The binder covers a mostly helical surface of the J domain of the co-chaperone HscB homolog from Colwellia psychrerythraea, where hydrophobic side chains lie among charged and polar ones. It is an antibody Fv, numbered sequentially along each chain. Binder residues are labelled heavy or light, and unlabelled residues belong to the target.

Target sequence: NYFQLFNIEVSFDVDLQQLSSSYQTLQKTVHPDKFAHASEQEQRIAVQKSAQINDAYQTLKNPLQRAEYILVQ

Starting design: VH: QVQLQQPGAELVKPGASVKMSCKASGYNFGLTTITWVKQRPGQGLEWIGDINLFLGTANYNEKFKSKATLTVDTSSSTAYMQLRSLTSEDSAVYYCARINLLPPDLSEVEIYWGQGTSVTVSS VL: DIVLTQSPVSLAVSLGQRATISCRASESLLLMGDNELYWYQQKPGQAPKLLIYRASNLDSGIPARFSGSGSRTDFTLTIHPVEADDVATYYCQQDRSTTSTFGGGTKLEIK

Here is the predicted structure of the unmutated complex.
Amino acid sequence: NYFQLFNIEVSFDVDLQQLSSSYQTLQKTVHPDKFAHASEQEQRIAVQKSAQINDAYQTLKNPLQRAEYILVQ
Amino acid sequence: QVQLQQPGAELVKPGASVKMSCKASGYNFGLTTITWVKQRPGQGLEWIGDINLFLGTANYNEKFKSKATLTVDTSSSTAYMQLRSLTSEDSAVYYCARINLLPPDLSEVEIYWGQGTSVTVSS
Amino acid sequence: DIVLTQSPVSLAVSLGQRATISCRASESLLLMGDNELYWYQQKPGQAPKLLIYRASNLDSGIPARFSGSGSRTDFTLTIHPVEADDVATYYCQQDRSTTSTFGGGTKLEIK
Repeated sequence: NYFQLFNIEVSFDVDLQQLSSSYQTLQKTVHPDKFAHASEQEQRIAVQKSAQINDAYQTLKNPLQRAEYILVQ
Repeated sequence: QVQLQQPGAELVKPGASVKMSCKASGYNFGLTTITWVKQRPGQGLEWIGDINLFLGTANYNEKFKSKATLTVDTSSSTAYMQLRSLTSEDSAVYYCARINLLPPDLSEVEIYWGQGTSVTVSS
Repeated sequence: DIVLTQSPVSLAVSLGQRATISCRASESLLLMGDNELYWYQQKPGQAPKLLIYRASNLDSGIPARFSGSGSRTDFTLTIHPVEADDVATYYCQQDRSTTSTFGGGTKLEIK
């Protein structure tokens, strides 16, 4: 789930600074500059993962979307 | 608690294959990279490759692409390396290391090393 | 592949003096503002032990007499003062690329 992705506890209250820092850390691991010499397939996987990280971040960053996500889980 | 467990030794015949394990202690295994390193007696460290469990991808040193296969069993939190077509050049200690992709203190790194598996290829 | 060249291959240093080990990369190790260069100590029969991460940061539990410096392509590990426990081989490693590499190692001895 999105909380596991950022290694945080499931909660309606989230430390946004910690969430932002974890988001930036994960995005570094999939950053295009790191994959400059990687295969096209690995580059596509990295792009897909980057989008997944961003979607999770935008959901958990927003209190309403976060609450909706928890209630659907 | 021990973070990575590797078997201590493997004795194998030339031409055979060996599959060695690297068992991780149980917390967020999916947010790690498992790295494999070779060291021949009296020689330096050689990076073989890694598996990034977050990306689901493996990367190999070109030198080892035809020699090594890296896999993972997520249900047992165990990474594996298979070496094939063994020769005396493959006699070495093989280390695995676990890199935490999201350590509790994001300003630090968390890297844990296994104690190594000594592979001896005897003719 | 990014080639890491360590120098010297070996050195002998008197107790209490300074040891300086160089690692030069064939291309910049900068990734999003961090130099992805790591220093390891390895004693015979043991796994490598992390000393310095991202060029200049001391790993937890490592004595302050170890320090790292440098940027982009030129990096230095400094041990001052050298103690008997520091007899070991030291390696730099880059994790800038998806294909990581190690330097050739530097053996430190007490003279």

All structures and binding effects come from computation, not measurement. Each variant is built on and compared with the reference, the best design up to that point.

Light D95G removes a CDR-L3 aspartate that holds target K34 through a salt bridge and a backbone hydrogen bond. The predicted effect on binding is strongly unfavorable. The binder adopts a different pose, with a backbone hydrogen bond between the glycine and Q41, suggesting that the charge pair helps set its orientation.

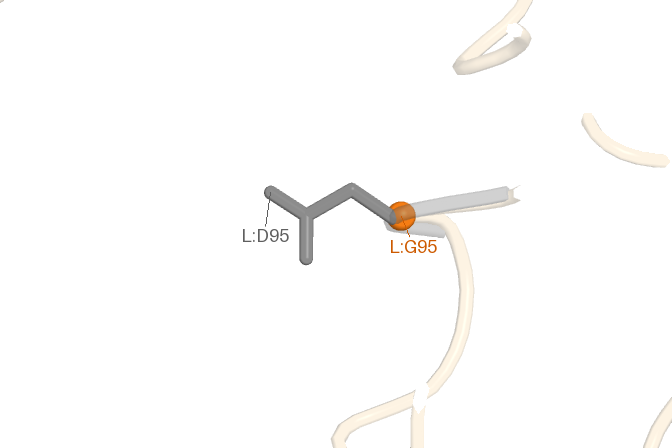
Light D95G, with the old binder laid onto the new pose, shows the old side chain in gray and the new residue in orange, while target residues, blue in close-ups, are too distant to draw. Dashes in these pictures mark polar contacts in a single prediction; the text goes by what most predictions agree on, which may be fewer bonds.

Heavy L106Q places an amide in CDR-H3, where leucine rests against S21, S22 and T25. The variant should bind about as well as the reference, and is not kept. Glutamine stays against S21 and hydrogen-bonds to T25, so a polar contact apparently offsets the lost packing on this hydroxyl-rich patch.

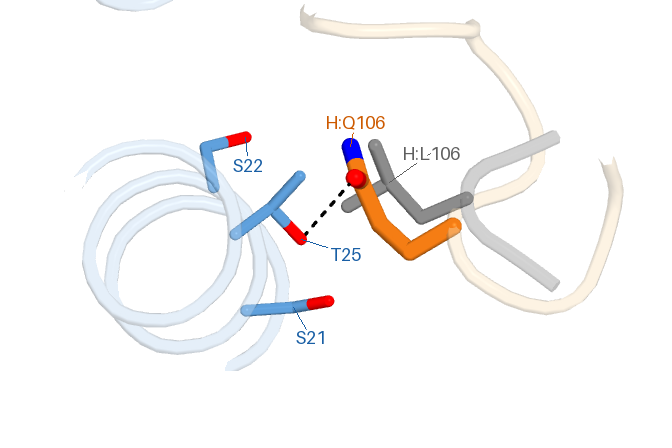
Heavy L106Q is shown with target S21, S22 and T25.

Heavy F54L trims a CDR-H2 phenylalanine that contacts L5, V30, K49 and I53 and makes a backbone hydrogen bond to K49. The substitution is expected to tighten binding, and the variant becomes the reference. Leucine retains only the packing against K49, so the contacts do not explain the gain.

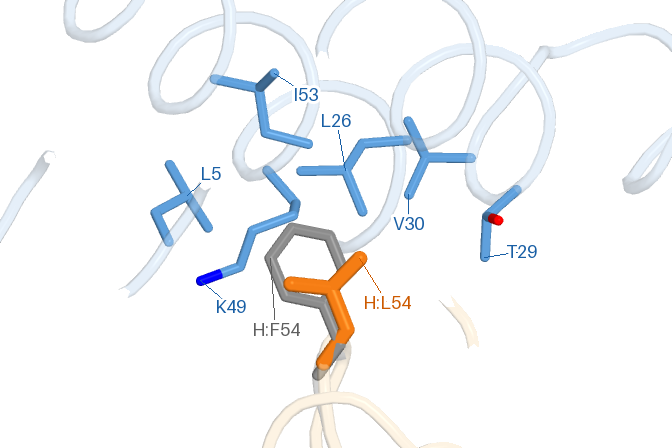
Heavy F54L is shown with target L5, L26, T29, V30, K49 and I53.

Heavy N28D puts a charge on a CDR-H1 residue that hydrogen-bonds to N7 in the reference. In the model, this appears to hurt binding. Aspartate finds no stable contact, heavy L31 leaves N7, and heavy N59 loses its hydrogen bond to E42. The site may need the hydrogen-bond donor that an amide has and a carboxylate lacks.

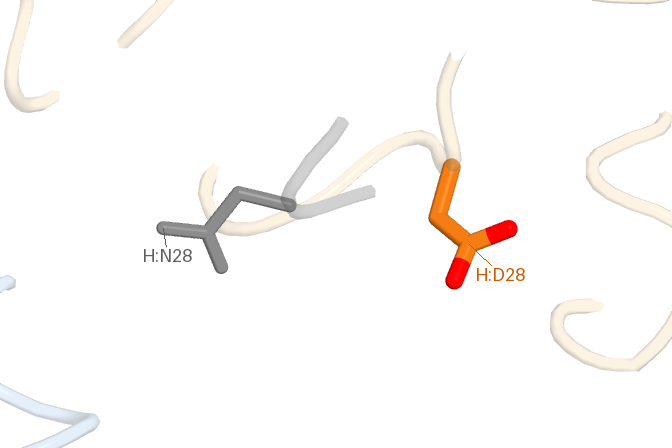
Heavy N28D is shown with the old binder laid onto the new pose and no target residue in range.

Heavy L102T shortens a CDR-H3 leucine seated among F6, N7, S22, T25 and L26. The computed verdict is strongly unfavorable. Threonine makes a backbone hydrogen bond to N7 but packs only against L26. Heavy L31 moves from N7 to L5, heavy P103 meets T25 and heavy L106 meets Q24, yet these adjustments apparently cannot replace the leucine's nonpolar surface.

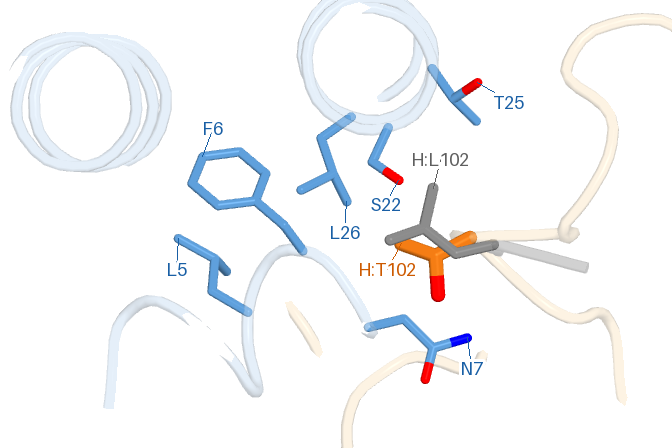
Heavy L102T is shown with target L5, F6, N7, S22, T25 and L26.

Heavy L55W enlarges a CDR-H2 leucine that lies against V30, F35, I45 and K49. This variant is predicted to bind far less tightly than the reference. Tryptophan keeps V30 and K49 and reaches I53, but gives up F35 and I45. Heavy L54 shifts from K49 to L5, heavy T57 leaves I45 and heavy N59 releases E42, suggesting that the indole displaces the loop.

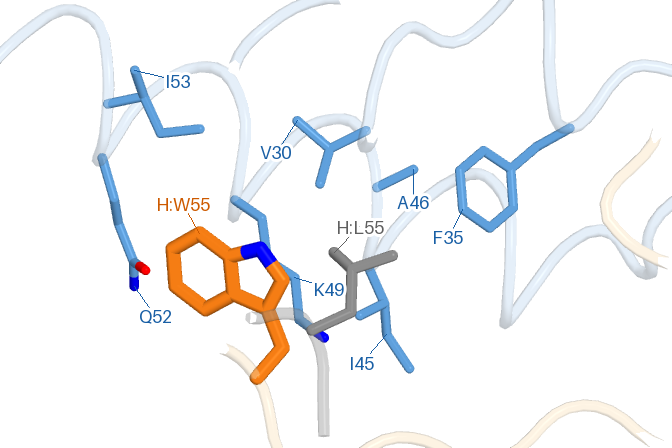
Heavy L55W is shown with target V30, F35, I45, K49 and I53.

Light D95F replaces the aspartate paired with K34 by an aromatic residue. The change is expected to weaken binding greatly, and the complex cannot be modelled reliably. Glycine and phenylalanine differ widely in size, so the missing carboxylate is the likely common cause.

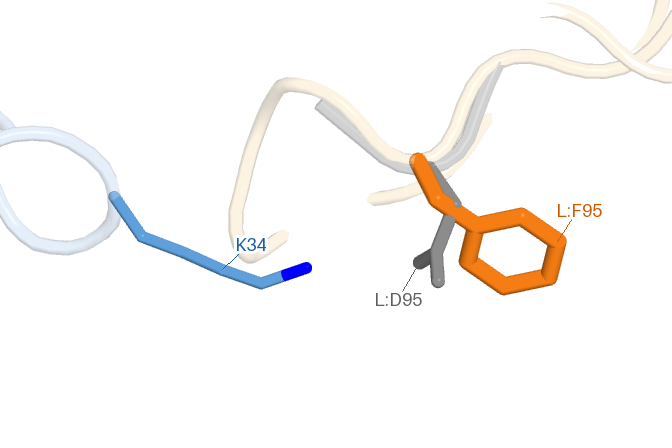
Light D95F is laid onto the earlier design's pose beside target K34.

Light R96E reverses the charge of a CDR-L3 arginine that hydrogen-bonds to the backbone of D33. Modelled binding suffers severely. Glutamate only grazes D33 and K34, while heavy L55 loses I45 and heavy N59 loses E42. A carboxylate cannot donate to a backbone carbonyl, and D33 probably repels it.

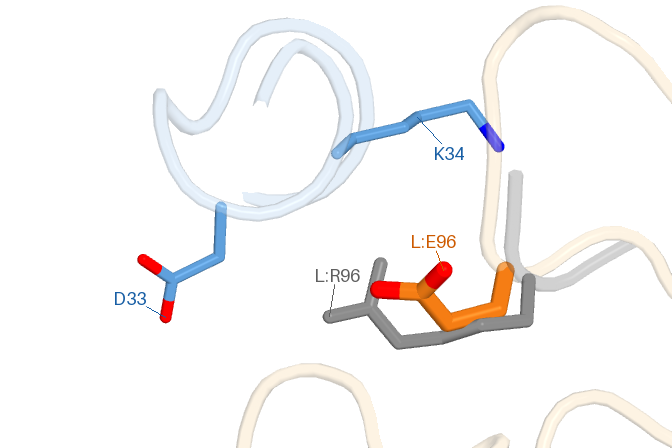
Light R96E is shown with target D33 and K34.

Heavy L54V shortens the CDR-H2 leucine that leans on K49. The prediction for binding is strongly unfavorable. The pose shifts, valine makes only marginal contact with L26, K49 and I53, and heavy L55 and heavy N59 again lose I45 and E42, respectively. Since leucine and phenylalanine both fare better, valine may be too short, or its β-branch may distort the loop.

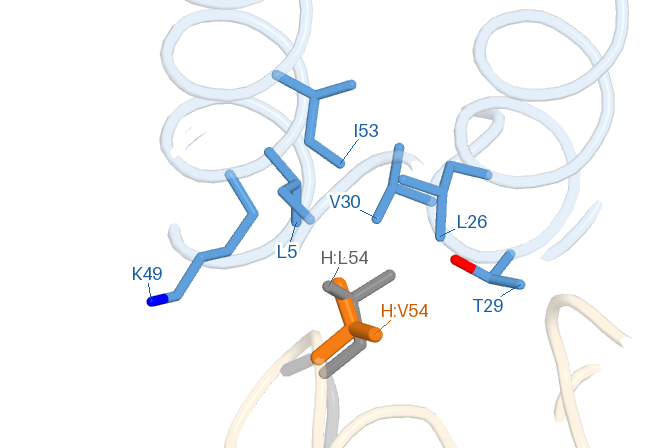
Heavy L54V is shown with target L5, L26, T29, V30, K49 and I53.

Heavy L102F introduces a ring where leucine meets F6, N7, S22, T25 and L26. The variant is expected to bind much less tightly than the reference. Phenylalanine keeps these neighbors except T25, but heavy L54 loses K49, and heavy L55 and heavy T57 both lose I45. The extra bulk may lift CDR-H2 from its own patch.

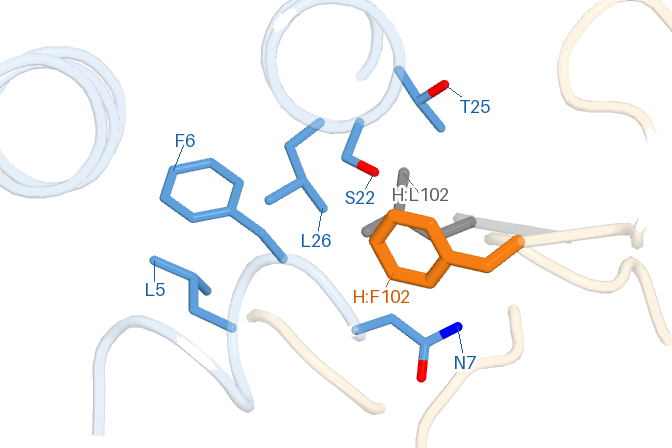
Heavy L102F is shown with target L5, F6, N7, S22, T25 and L26.

Heavy L101F enlarges the adjacent CDR-H3 leucine, which only brushes T25 and T29. Adding the ring is predicted to make binding much weaker, and no dependable pose emerges. Light contact evidently need not mean spare room, although the cause remains unresolved.

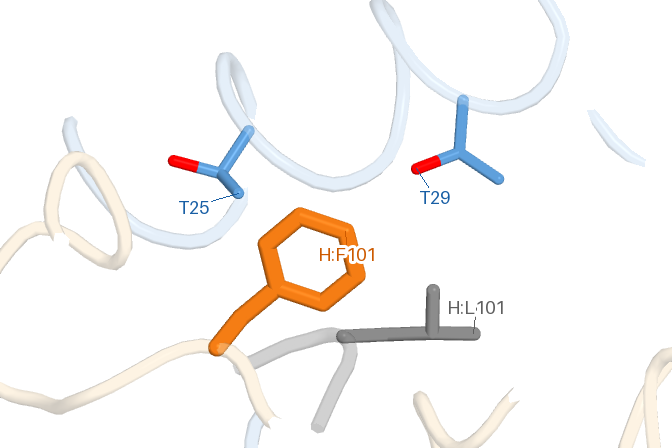
Heavy L101F is laid onto the earlier design's pose beside target T25 and T29.

Heavy L55H sets an imidazole where leucine contacts V30, F35, I45 and K49. Computed binding falls sharply, and the binder's placement becomes uncertain. Together with the tryptophan result, this suggests that the largely nonpolar patch suits an aliphatic side chain better than a rigid ring bearing a polar group.

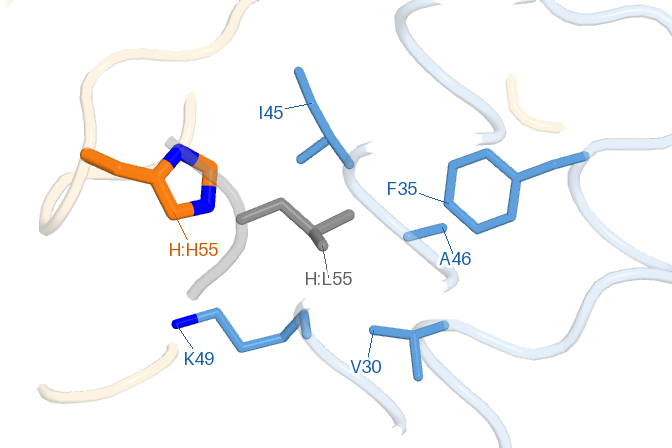
Heavy L55H is laid onto the earlier design's pose beside target V30, F35, I45, A46 and K49.

Light R96G removes the side chain that reaches the backbone of D33. The modelled effect is strongly unfavorable, with no well-defined binding mode. Glycine carries no charge, so repulsion alone cannot account for both results at this position, and the arginine's hydrogen bond probably matters in itself.

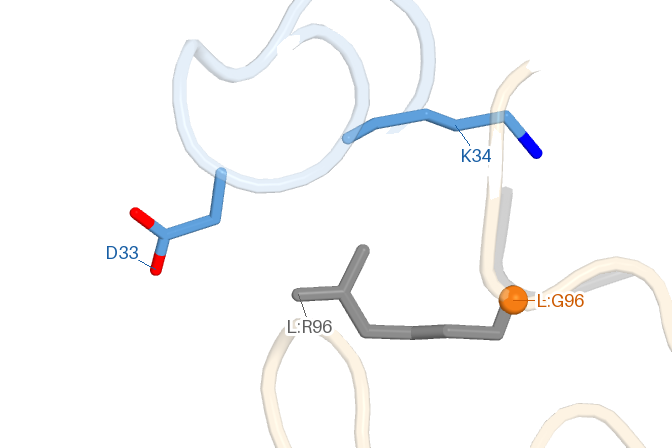
Light R96G is laid onto the earlier design's pose beside target D33 and K34.

Light E36V exchanges a CDR-L1 glutamate, salt-bridged to K28, for a small hydrophobic residue. The variant is predicted to bind far less tightly than the reference, and it cannot be placed on the target with confidence. Loss of a counter-charge for K28 is a plausible cause.

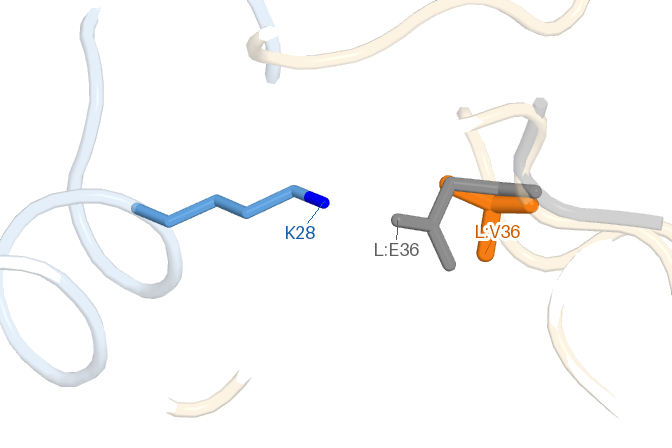
Light E36V is laid onto the earlier design's pose beside target K28.

Light S97R lengthens a CDR-L3 serine that scarcely reaches K34. Adding the arginine is expected to make binding tighter, and this variant, which retains heavy F54L, becomes the reference. The new residue makes a backbone hydrogen bond to K34 and both packs against and hydrogen-bonds to H37. Heavy T57 gains a hydrogen bond to E42, while light T98 leaves K34. The benefit probably comes from reaching a target loop residue too distant for serine.

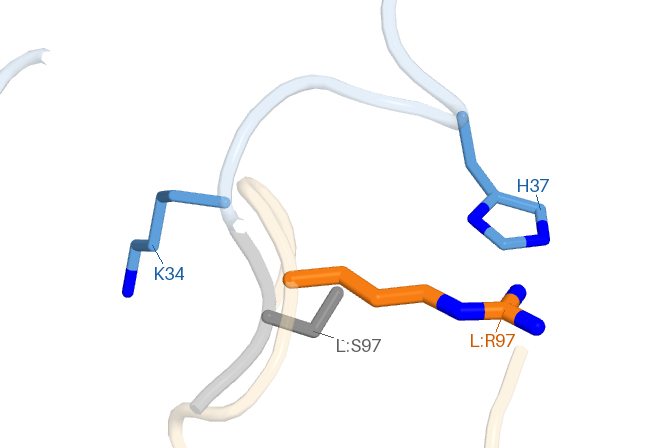
Light S97R is shown with target K34 and H37.

Heavy T32V swaps a hydroxyl for a methyl at a CDR-H1 position without persistent target contact. It appears neutral for predicted binding and is not carried forward. Valine also stays clear of the target, which likely explains the tolerance, although light L31 picks up contact with K28.

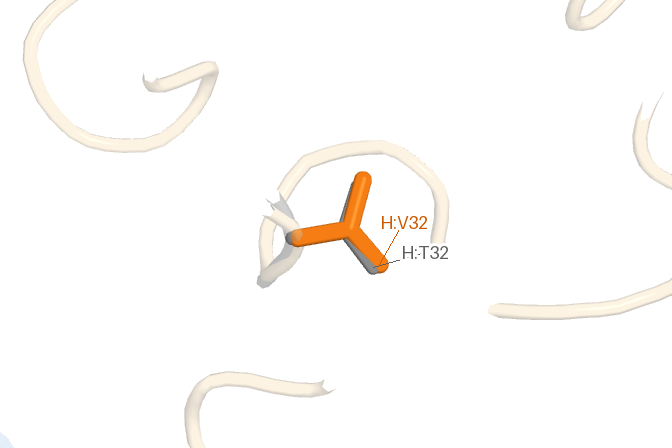
Heavy T32V is shown with no target residue near enough to draw.

Heavy L31G removes a CDR-H1 side chain that rests on N7. The computed effect on binding is strongly unfavorable. Glycine makes no lasting contact, and although heavy L102 engages N7 and light L31 meets K28, heavy L55 loses I45, and heavy T57 and heavy N59 lose their hydrogen bonds to E42. The leucine may brace the heavy chain so that CDR-H2 stays seated.

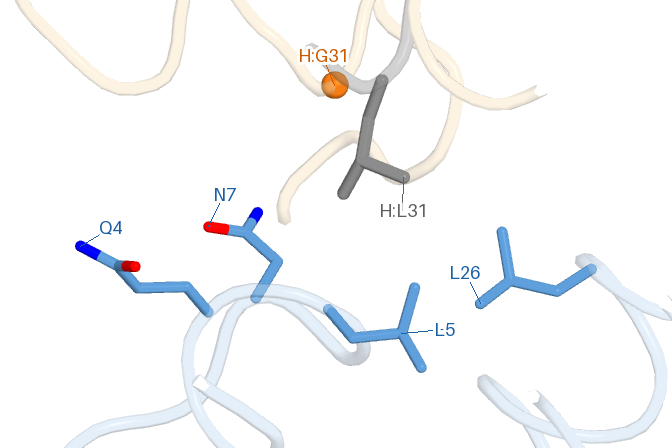
Heavy L31G is shown with target Q4, L5, N7 and L26.

The best design overall is heavy F54L/light S97R. Its interface is modelled with confidence, and it is predicted to bind far better than the starting design.

Final design: VH: QVQLQQPGAELVKPGASVKMSCKASGYNFGLTTITWVKQRPGQGLEWIGDINLLLGTANYNEKFKSKATLTVDTSSSTAYMQLRSLTSEDSAVYYCARINLLPPDLSEVEIYWGQGTSVTVSS VL: DIVLTQSPVSLAVSLGQRATISCRASESLLLMGDNELYWYQQKPGQAPKLLIYRASNLDSGIPARFSGSGSRTDFTLTIHPVEADDVATYYCQQDRRTTSTFGGGTKLEIK

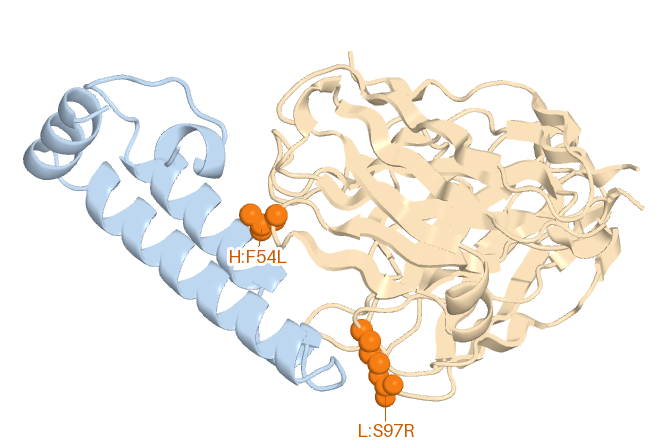
The whole final complex is shown with the target in pale blue, the binder in pale orange and the side chains that differ from the start as orange spheres.

Against this target, the predictions favor medium-sized aliphatic side chains at the heavy chain's main contacts: leucine at heavy 54 against K49, at heavy 55 on the V30, F35 and I45 patch, and at heavy 102 among F6, S22, T25 and L26. They also favor keeping leucine at heavy 101, with leucine at heavy 31 and asparagine at heavy 28 beside N7. Hydrogen bonds from CDR-H2 to E42 accompany the better designs, though no substitution tests them directly.

On the light chain, the predictions favor charged side chains: aspartate at light 95 for K34, arginine at light 96 for the D33 backbone, and arginine at light 97 for H37. Glutamate is preferred to valine at light 36, although its salt bridge to K28 is not among the final design's contacts. Heavy 106 tolerates glutamine and heavy 32 tolerates valine. The changes to avoid are rings at heavy 55, 101 and 102, short β-branched residues at heavy 54 and 102, glycine at heavy 31, aspartate at heavy 28, and removal or reversal of the charges at light 36, 95 and 96.